User: The target is the UPF0102 protein SAMN02799622_03723 from Hyphomicrobiales.

Target sequence: MNGALPDRTARRRAAYRRGHYAEWLALAALMLKGYWPIGRRVSIAGGEIDLVVQRWNTIVFVEVKARAKRDDARDAINAAKRRRFSRAVRAWIGRNGWCSGATFRADAVFVGAREWPAHVEQIFTIEGL

Starting minibinder: MSPLRRFLFYFQRALRRHQRRRGLPPPEPLDEALLRRIDADPERVFREIVRRYDLDPDALAELLEALFAQ

Structure prediction before any mutation:
């Protein structure tokens, strides 16, 4: 069942692009606002942070979600998910001492197919900061 | 060069390559007039670019891959 390599490679490349499209578009939108990426797909302390960006003295931990109905967005603020996200953020800050004294914020970016991402600042308060 | 201008420079290079592979004219130059428009309303400029260069999600993902997967 070994098919032609170009077709399998093309399918893998397309799947890779689809898996990263939302993250890349969200990052582009943030960069146009003056944010600079300092971390992507951070996995730490049993949690995951999609993007870490910085503008001036503000470091923003970002969750990227496909644009969806309002009800789907509520899952991003589920208490258990917030605790896991907050734990990952605290661990990241602990490993990045240079950011002492920065302002920290948690944002979300909702990405649709052909629409500009919807950036929501301060989607919840990071616990334990 | 500022991080924003560096990003725009590389995005424009990727878009130029995209047009060339399609046998289409190069994109508008990244001049001061365009930079002012981006600074004033980046969402509008993005929508105009997507429409003008017929960037469906797959084409846009390809351009972004060229920028961020390096």
């Amino acid at each position: 069942m070994n098919g032609a390599l170009p077709d399998r490679t093309a399918r893998r490349r397309a799947a890779y692009r689809r898996g990263h499209y939302a993250e890349w578009l969200a990052l582009a939108a943030l960069m146009l606002k003056g944010y600079w990426p300092i971390g992507r797909r951070v996995s730490i302390a049993g949690g995951e942070i999609d993007l870490v960006v910085q503008r001036w003295n503000t470091i923003v931990f970002v969750e990227v979600k496909a644009r969806a109905k309002r009800d789907d967005a509520r899952d991003a603020i589920n208490a258990a998910k917030r605790r896991r996200f907050s734990r990952a953020v605290r661990a990241w800050i602990g490993r990045n001492g240079w950011c002492s004294g920065a302002t920290f914020r948690a944002d979300a970016v909702f990405v649709g197919a052909r629409e500009w991402p919807a950036h929501v600042e301060q989607i919840f308060t990071i616990e334990g900061l | 060069m500022s991080p924003l201008r560096r990003f725009l420079f590389y995005f424009q290079r990727a878009l130029r390559r995209h047009q060339r592979r399609r046998g289409l004219p190069p994109p508008e130059p990244l001049d001061e007039a365009l930079l002012r428009r981006i600074d004033a309303d980046p969402e509008r400029v993005f929508r105009e670019i997507v429409r003008r260069y017929d960037l469906d999600p797959d084409a846009l993902a390809e351009l972004l891959e060229a920028l961020f997967a390096q």

Advisor: Every structure and binding effect described here is computed, not measured.

User: How do you rate changing the binder's proline 3 to tyrosine and glutamate 62 to lysine?

Advisor: Harmful, by prediction. Pro3 originally rests against target Trp36, and Glu62 against target Arg17. Lysine might repel that arginine, but the variant has no reliable pose to confirm it. The start remains the working design.

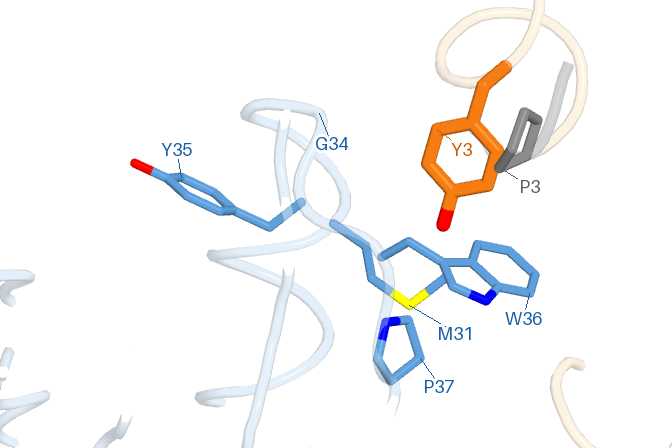
Proline 3 to tyrosine near target Gly34 and Trp36, with the old side chain gray, the new orange and the target blue. Each close-up shows one of several predicted models, with close polar atoms joined by dashes; some don't hold up in repeat predictions, and the text doesn't count them.

User: Where does leucine 4 to valine with phenylalanine 68 to tyrosine rank?

Advisor: Far above the start in predicted binding, so this becomes the working design. Val4 still touches target Leu32. Tyr68 keeps target Trp24 and Leu27, losing Met31 and a backbone hydrogen bond to Arg40. Among other shifts, binder Leu8 and Phe46 gain target Leu32, and binder Arg47 gains target Trp116. This repacking may explain the gain, though neither replacement can claim it alone.

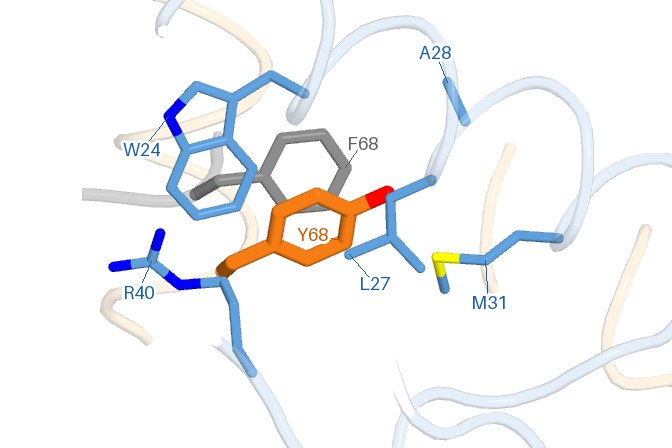
Phenylalanine 68 to tyrosine near target Trp24, Leu27 and Arg40.

User: Which way does affinity move with valine 4 to methionine and phenylalanine 46 to valine?

Advisor: Sharply downward, as modelled. Both original residues touch target Leu32, and Phe46 also meets target Trp116. Valine may be too short to span them, but the variant's placement is uncertain.

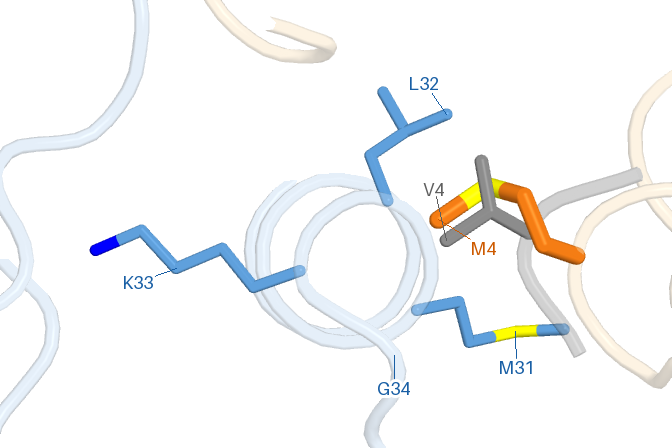
Valine 4 to methionine near target Met31 and Leu32.

User: How would you classify phenylalanine 7 to tyrosine with phenylalanine 46 to glutamine?

Advisor: As strongly affinity-reducing in the prediction. The binder shifts, with Tyr7 and Gln46 hydrogen-bonding to the target backbone at Met31 and Ala29, respectively. Position 7 loses target Ala28 and Leu32, and position 46 loses target Trp116. The new bonds apparently cannot repay the lost nonpolar packing.

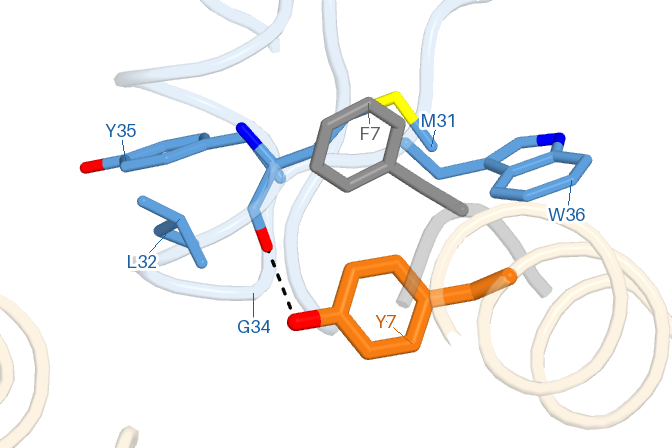
Phenylalanine 7 to tyrosine near target Met31 and Trp36, with the old binder overlaid on the new pose.

User: Is the target held more firmly after glutamate 43 to isoleucine and glutamate 65 to valine?

Advisor: No, the expected hold is much weaker. Glu43, on binder helix 3, hydrogen-bonds to target Trp116, and Glu65, on helix 4, to target His20. Their nonpolar successors still touch the target but cannot form these bonds, a plausible cause.

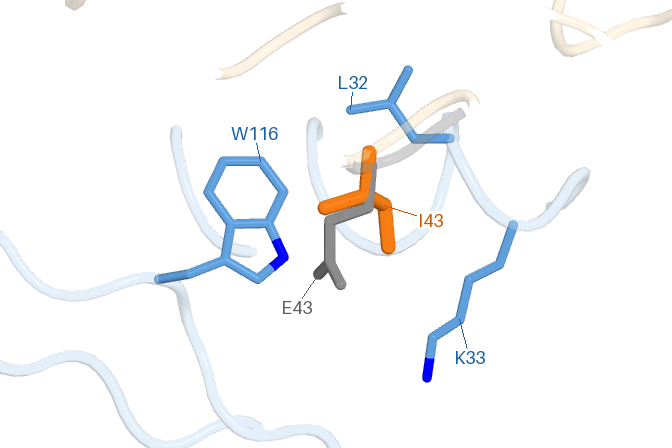
Glutamate 43 to isoleucine near target Leu32 and Trp116.

User: Good or bad for binding: phenylalanine 46 to leucine and arginine 47 to isoleucine?

Advisor: Very bad, predictions say. Both original side chains lie against target Trp116, and smaller aliphatic ones may cover its ring poorly. No dependable pose emerges to check this.

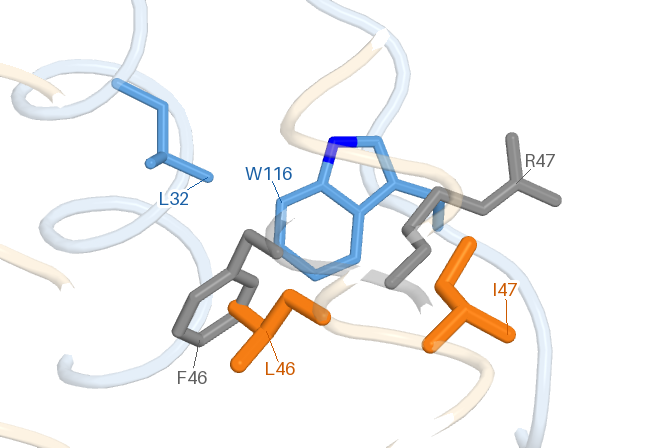
Phenylalanine 46 to leucine and arginine 47 to isoleucine near target Leu32 and Trp116.

User: Rate phenylalanine 46 to leucine paired with glutamate 65 to leucine.

Advisor: Predicted to be very harmful. This removes the ring bridging target Leu32 and Trp116, along with the hydrogen-bond partner of target His20. Where the leucines settle is unclear.

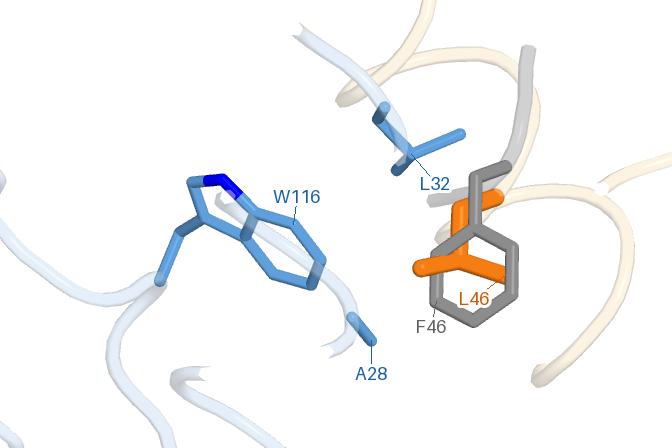
Phenylalanine 46 to leucine near target Ala28, Leu32 and Trp116.

User: How does phenylalanine 46 to isoleucine with glutamate 65 to isoleucine rank?

Advisor: Far below the working design in computed binding. The same ring and carboxylate disappear, and the binder again cannot be placed reliably. Hydrophobicity alone seems insufficient for this pair of positions.

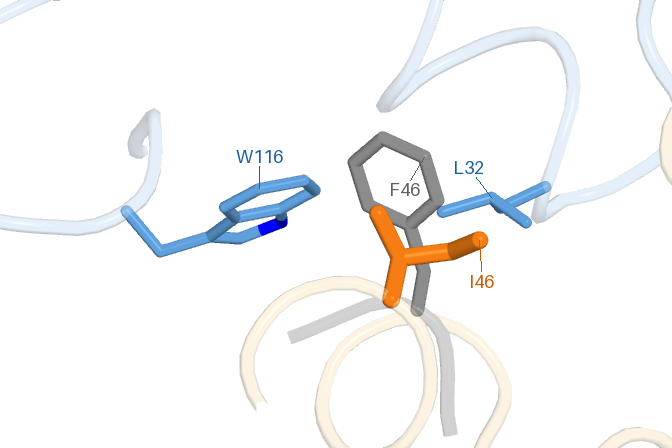
Phenylalanine 46 to isoleucine near target Leu32 and Trp116.

User: In which direction do glutamate 65 to alanine and tyrosine 68 to phenylalanine shift affinity?

Advisor: Downward, by prediction. Ala65 keeps target Trp24 but loses the bond to His20, while Phe68 adds target Met31 to its contacts. Losing one or both polar groups may outweigh that extra packing.

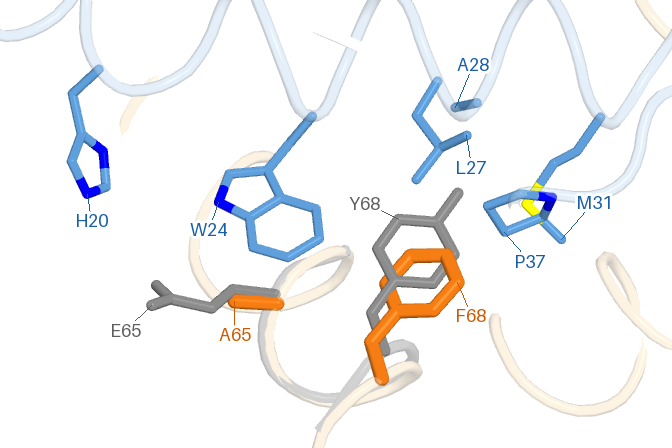
Glutamate 65 to alanine and tyrosine 68 to phenylalanine near target His20, Trp24 and Met31.

User: Classify valine 4 to tyrosine with glutamate 65 to tryptophan.

Advisor: Strongly affinity-reducing, as modelled. Val4 sits against target Leu32, and Glu65 against target His20 and Trp24. Bulky rings could crowd these sites, though there is no trustworthy pose to show it.

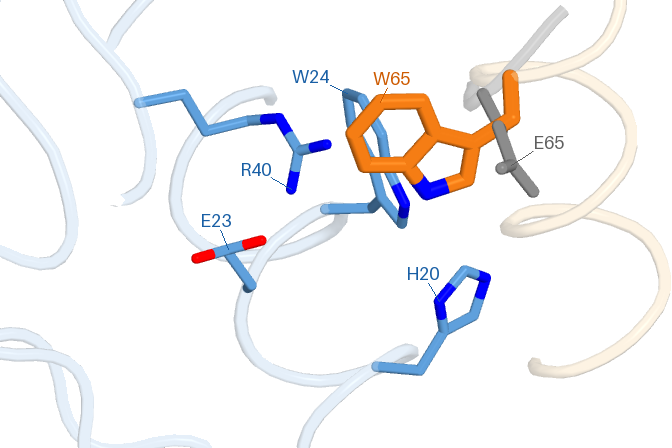
Glutamate 65 to tryptophan near target His20 and Trp24, overlaid on the earlier pose.

User: Do glutamate 43 to leucine and aspartate 58 to asparagine leave the target more firmly bound?

Advisor: No, far less firmly in the prediction. Asp58 only grazes target Arg17, whereas Asn58 hydrogen-bonds to target Tyr21. However, Leu43 loses the bond to target Trp116 and makes no lasting contact, which probably costs more.

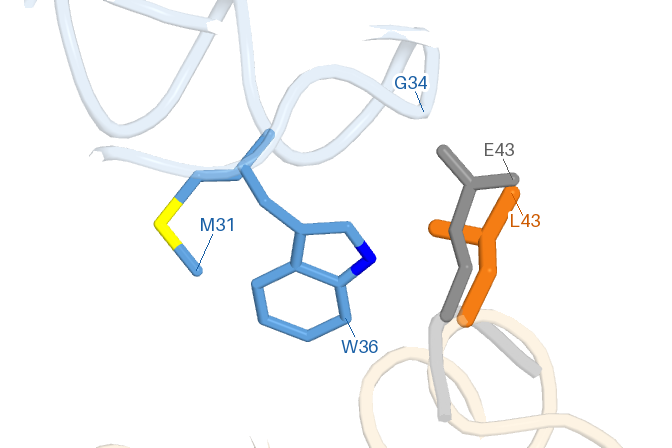
Glutamate 43 to leucine with target Met31, Gly34 and Trp36, the old binder overlaid on the new pose.

User: Is alanine 61 to glutamine with tyrosine 68 to phenylalanine good or bad?

Advisor: Bad for predicted binding. Gln61 keeps target Tyr21, Phe68 adds target Met31, and binder Pro3 loses target Gly34. These contacts explain little, although a second decline involving Phe68 hints that tyrosine suits this position.

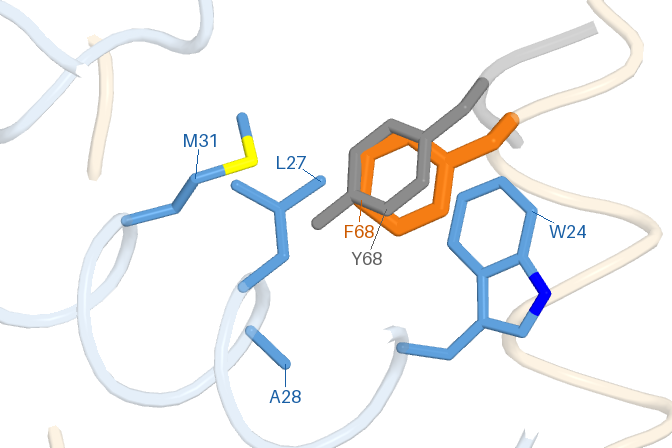
Tyrosine 68 to phenylalanine near target Trp24, Leu27 and Met31.

User: What is your rating of phenylalanine 46 to leucine with alanine 61 to serine?

Advisor: Very harmful to modelled binding. Leu46 still reaches target Leu32 and Trp116, but may match the tryptophan less well than a flat ring does. The more polar Ser61 only brushes target His20 and Tyr21, loosening alanine's contact with the latter.

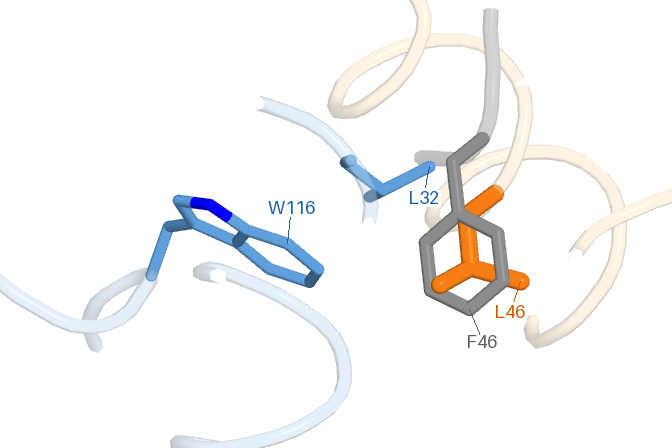
Phenylalanine 46 to leucine near target Leu32 and Trp116.

User: Where would you rank glutamate 43 to leucine with aspartate 58 to threonine?

Advisor: Far below the working design, by prediction. The new contacts are uncertain, but leucine cannot reproduce glutamate's hydrogen bond to target Trp116. That seems a likelier cause than losing Asp58's faint contact with target Arg17.

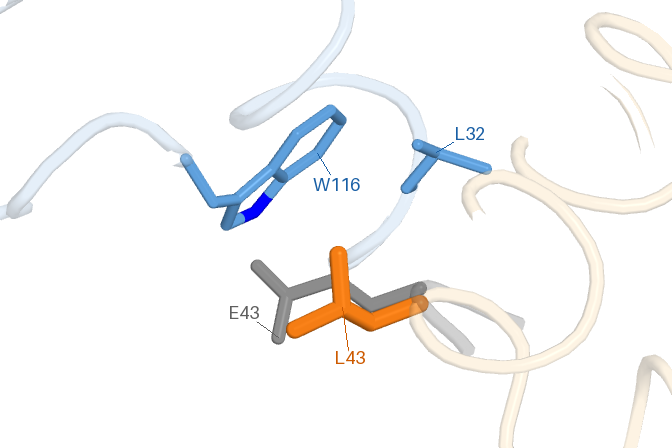
Glutamate 43 to leucine near target Leu32 and Trp116, overlaid on the earlier pose.

User: Which way does affinity go with aspartate 58 to proline and alanine 61 to glycine?

Advisor: It is expected to drop. Pro58 makes no stable contact, and Gly61 lacks the methyl group that rests on target Tyr21. Glycine may also make binder helix 4 less stable.

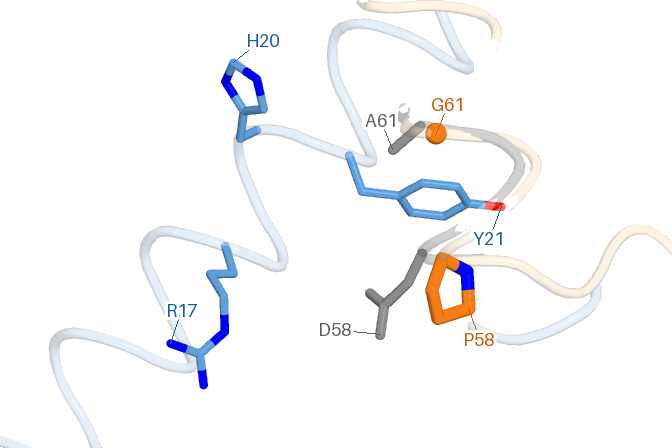
Aspartate 58 to proline and alanine 61 to glycine near target Arg17, His20 and Tyr21.

User: How do you class phenylalanine 7 to aspartate with proline 57 to valine?

Advisor: As greatly reducing predicted affinity. Phe7 covers target Ala28, Met31 and Leu32, while Pro57 meets target Tyr21. The variant's pose is unresolved, but burying a charge on Phe7's nonpolar patch is probably costly.

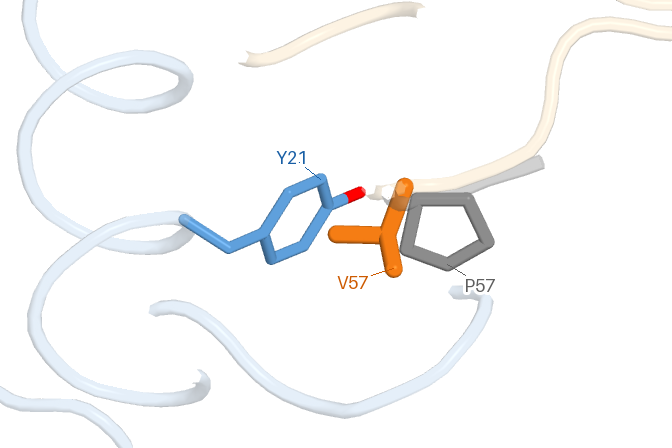
Proline 57 to valine near target Tyr21, overlaid on the earlier pose.

User: Is binding firmer with glutamate 43 to glutamine and leucine 64 to isoleucine?

Advisor: Yes, it is predicted to be firmer, and both replacements enter the working design. Gln43 preserves the hydrogen bond to target Trp116, suggesting that charge is dispensable there. Ile64 keeps target Trp24 and Ala28, while binder Ala61 gains target Trp24 and binder Leu67 gains target Met31. Helix 4 may fit more snugly.

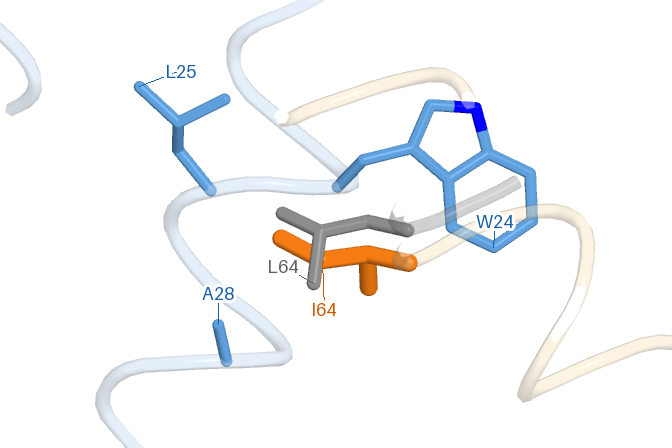
Leucine 64 to isoleucine near target Trp24, Leu25 and Ala28.

User: Good or bad: leucine 8 to phenylalanine and glutamine 43 to glutamate?

Advisor: Good for computed binding, and both are kept. Leu8 only skims target Leu32, whereas the larger Phe8 packs against it. Glu43 retains the bond to target Trp116, and binder Ile64 gains target Leu25. Fuller nonpolar packing is a plausible reason, although neither replacement is tested alone.

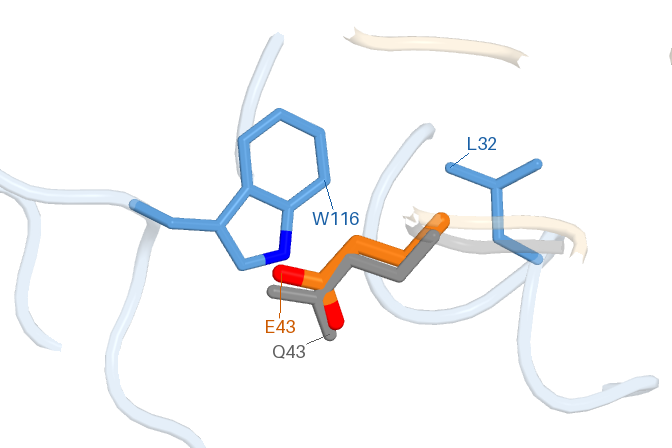
Glutamine 43 to glutamate near target Leu32 and Trp116.

User: Which design is best overall, and what does this target want?

Advisor: The current working design, which ranks far above the start in predicted binding and has a confidently modelled interface. It differs from the start by Val4, Phe8, Ile64 and Tyr68.

Its sequence: MSPVRRFFFYFQRALRRHQRRRGLPPPEPLDEALLRRIDADPERVFREIVRRYDLDPDALAELIEALYAQ

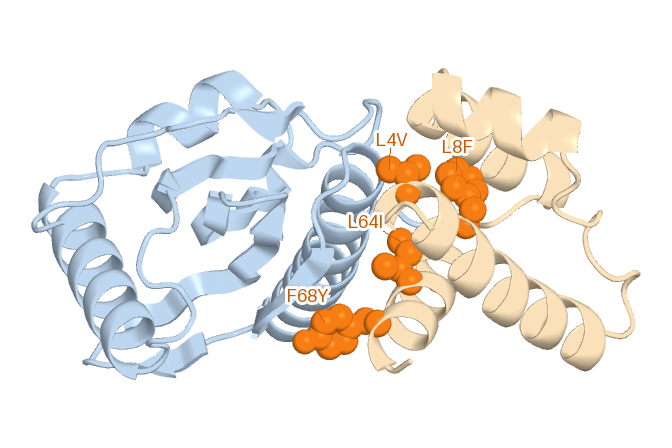
The final complex, with the target pale blue, the binder pale orange and side chains that differ from the start as orange spheres.

The predictions favor nonpolar coverage of the target's helical face from Tyr21 to Leu32. On binder helix 1, that means compact Val4 and aromatic Phe7 and Phe8 around target Leu32. On helix 3, they favor phenylalanine at 46 and a hydrogen-bonding glutamate or glutamine at 43, joining Arg47 against target Trp116. On helix 4, they favor small Ala61, branched Ile64, Glu65 and aromatic Tyr68 around target Trp24, although Glu65's bond to target His20 is absent from the final model.

Because the replacements come in pairs, individual preferences remain inferences. The predictions disfavor variants that remove the ring at 46, put nonpolar residues at 43 or 65, add polarity at 7, enlarge Val4 or replace Ala61.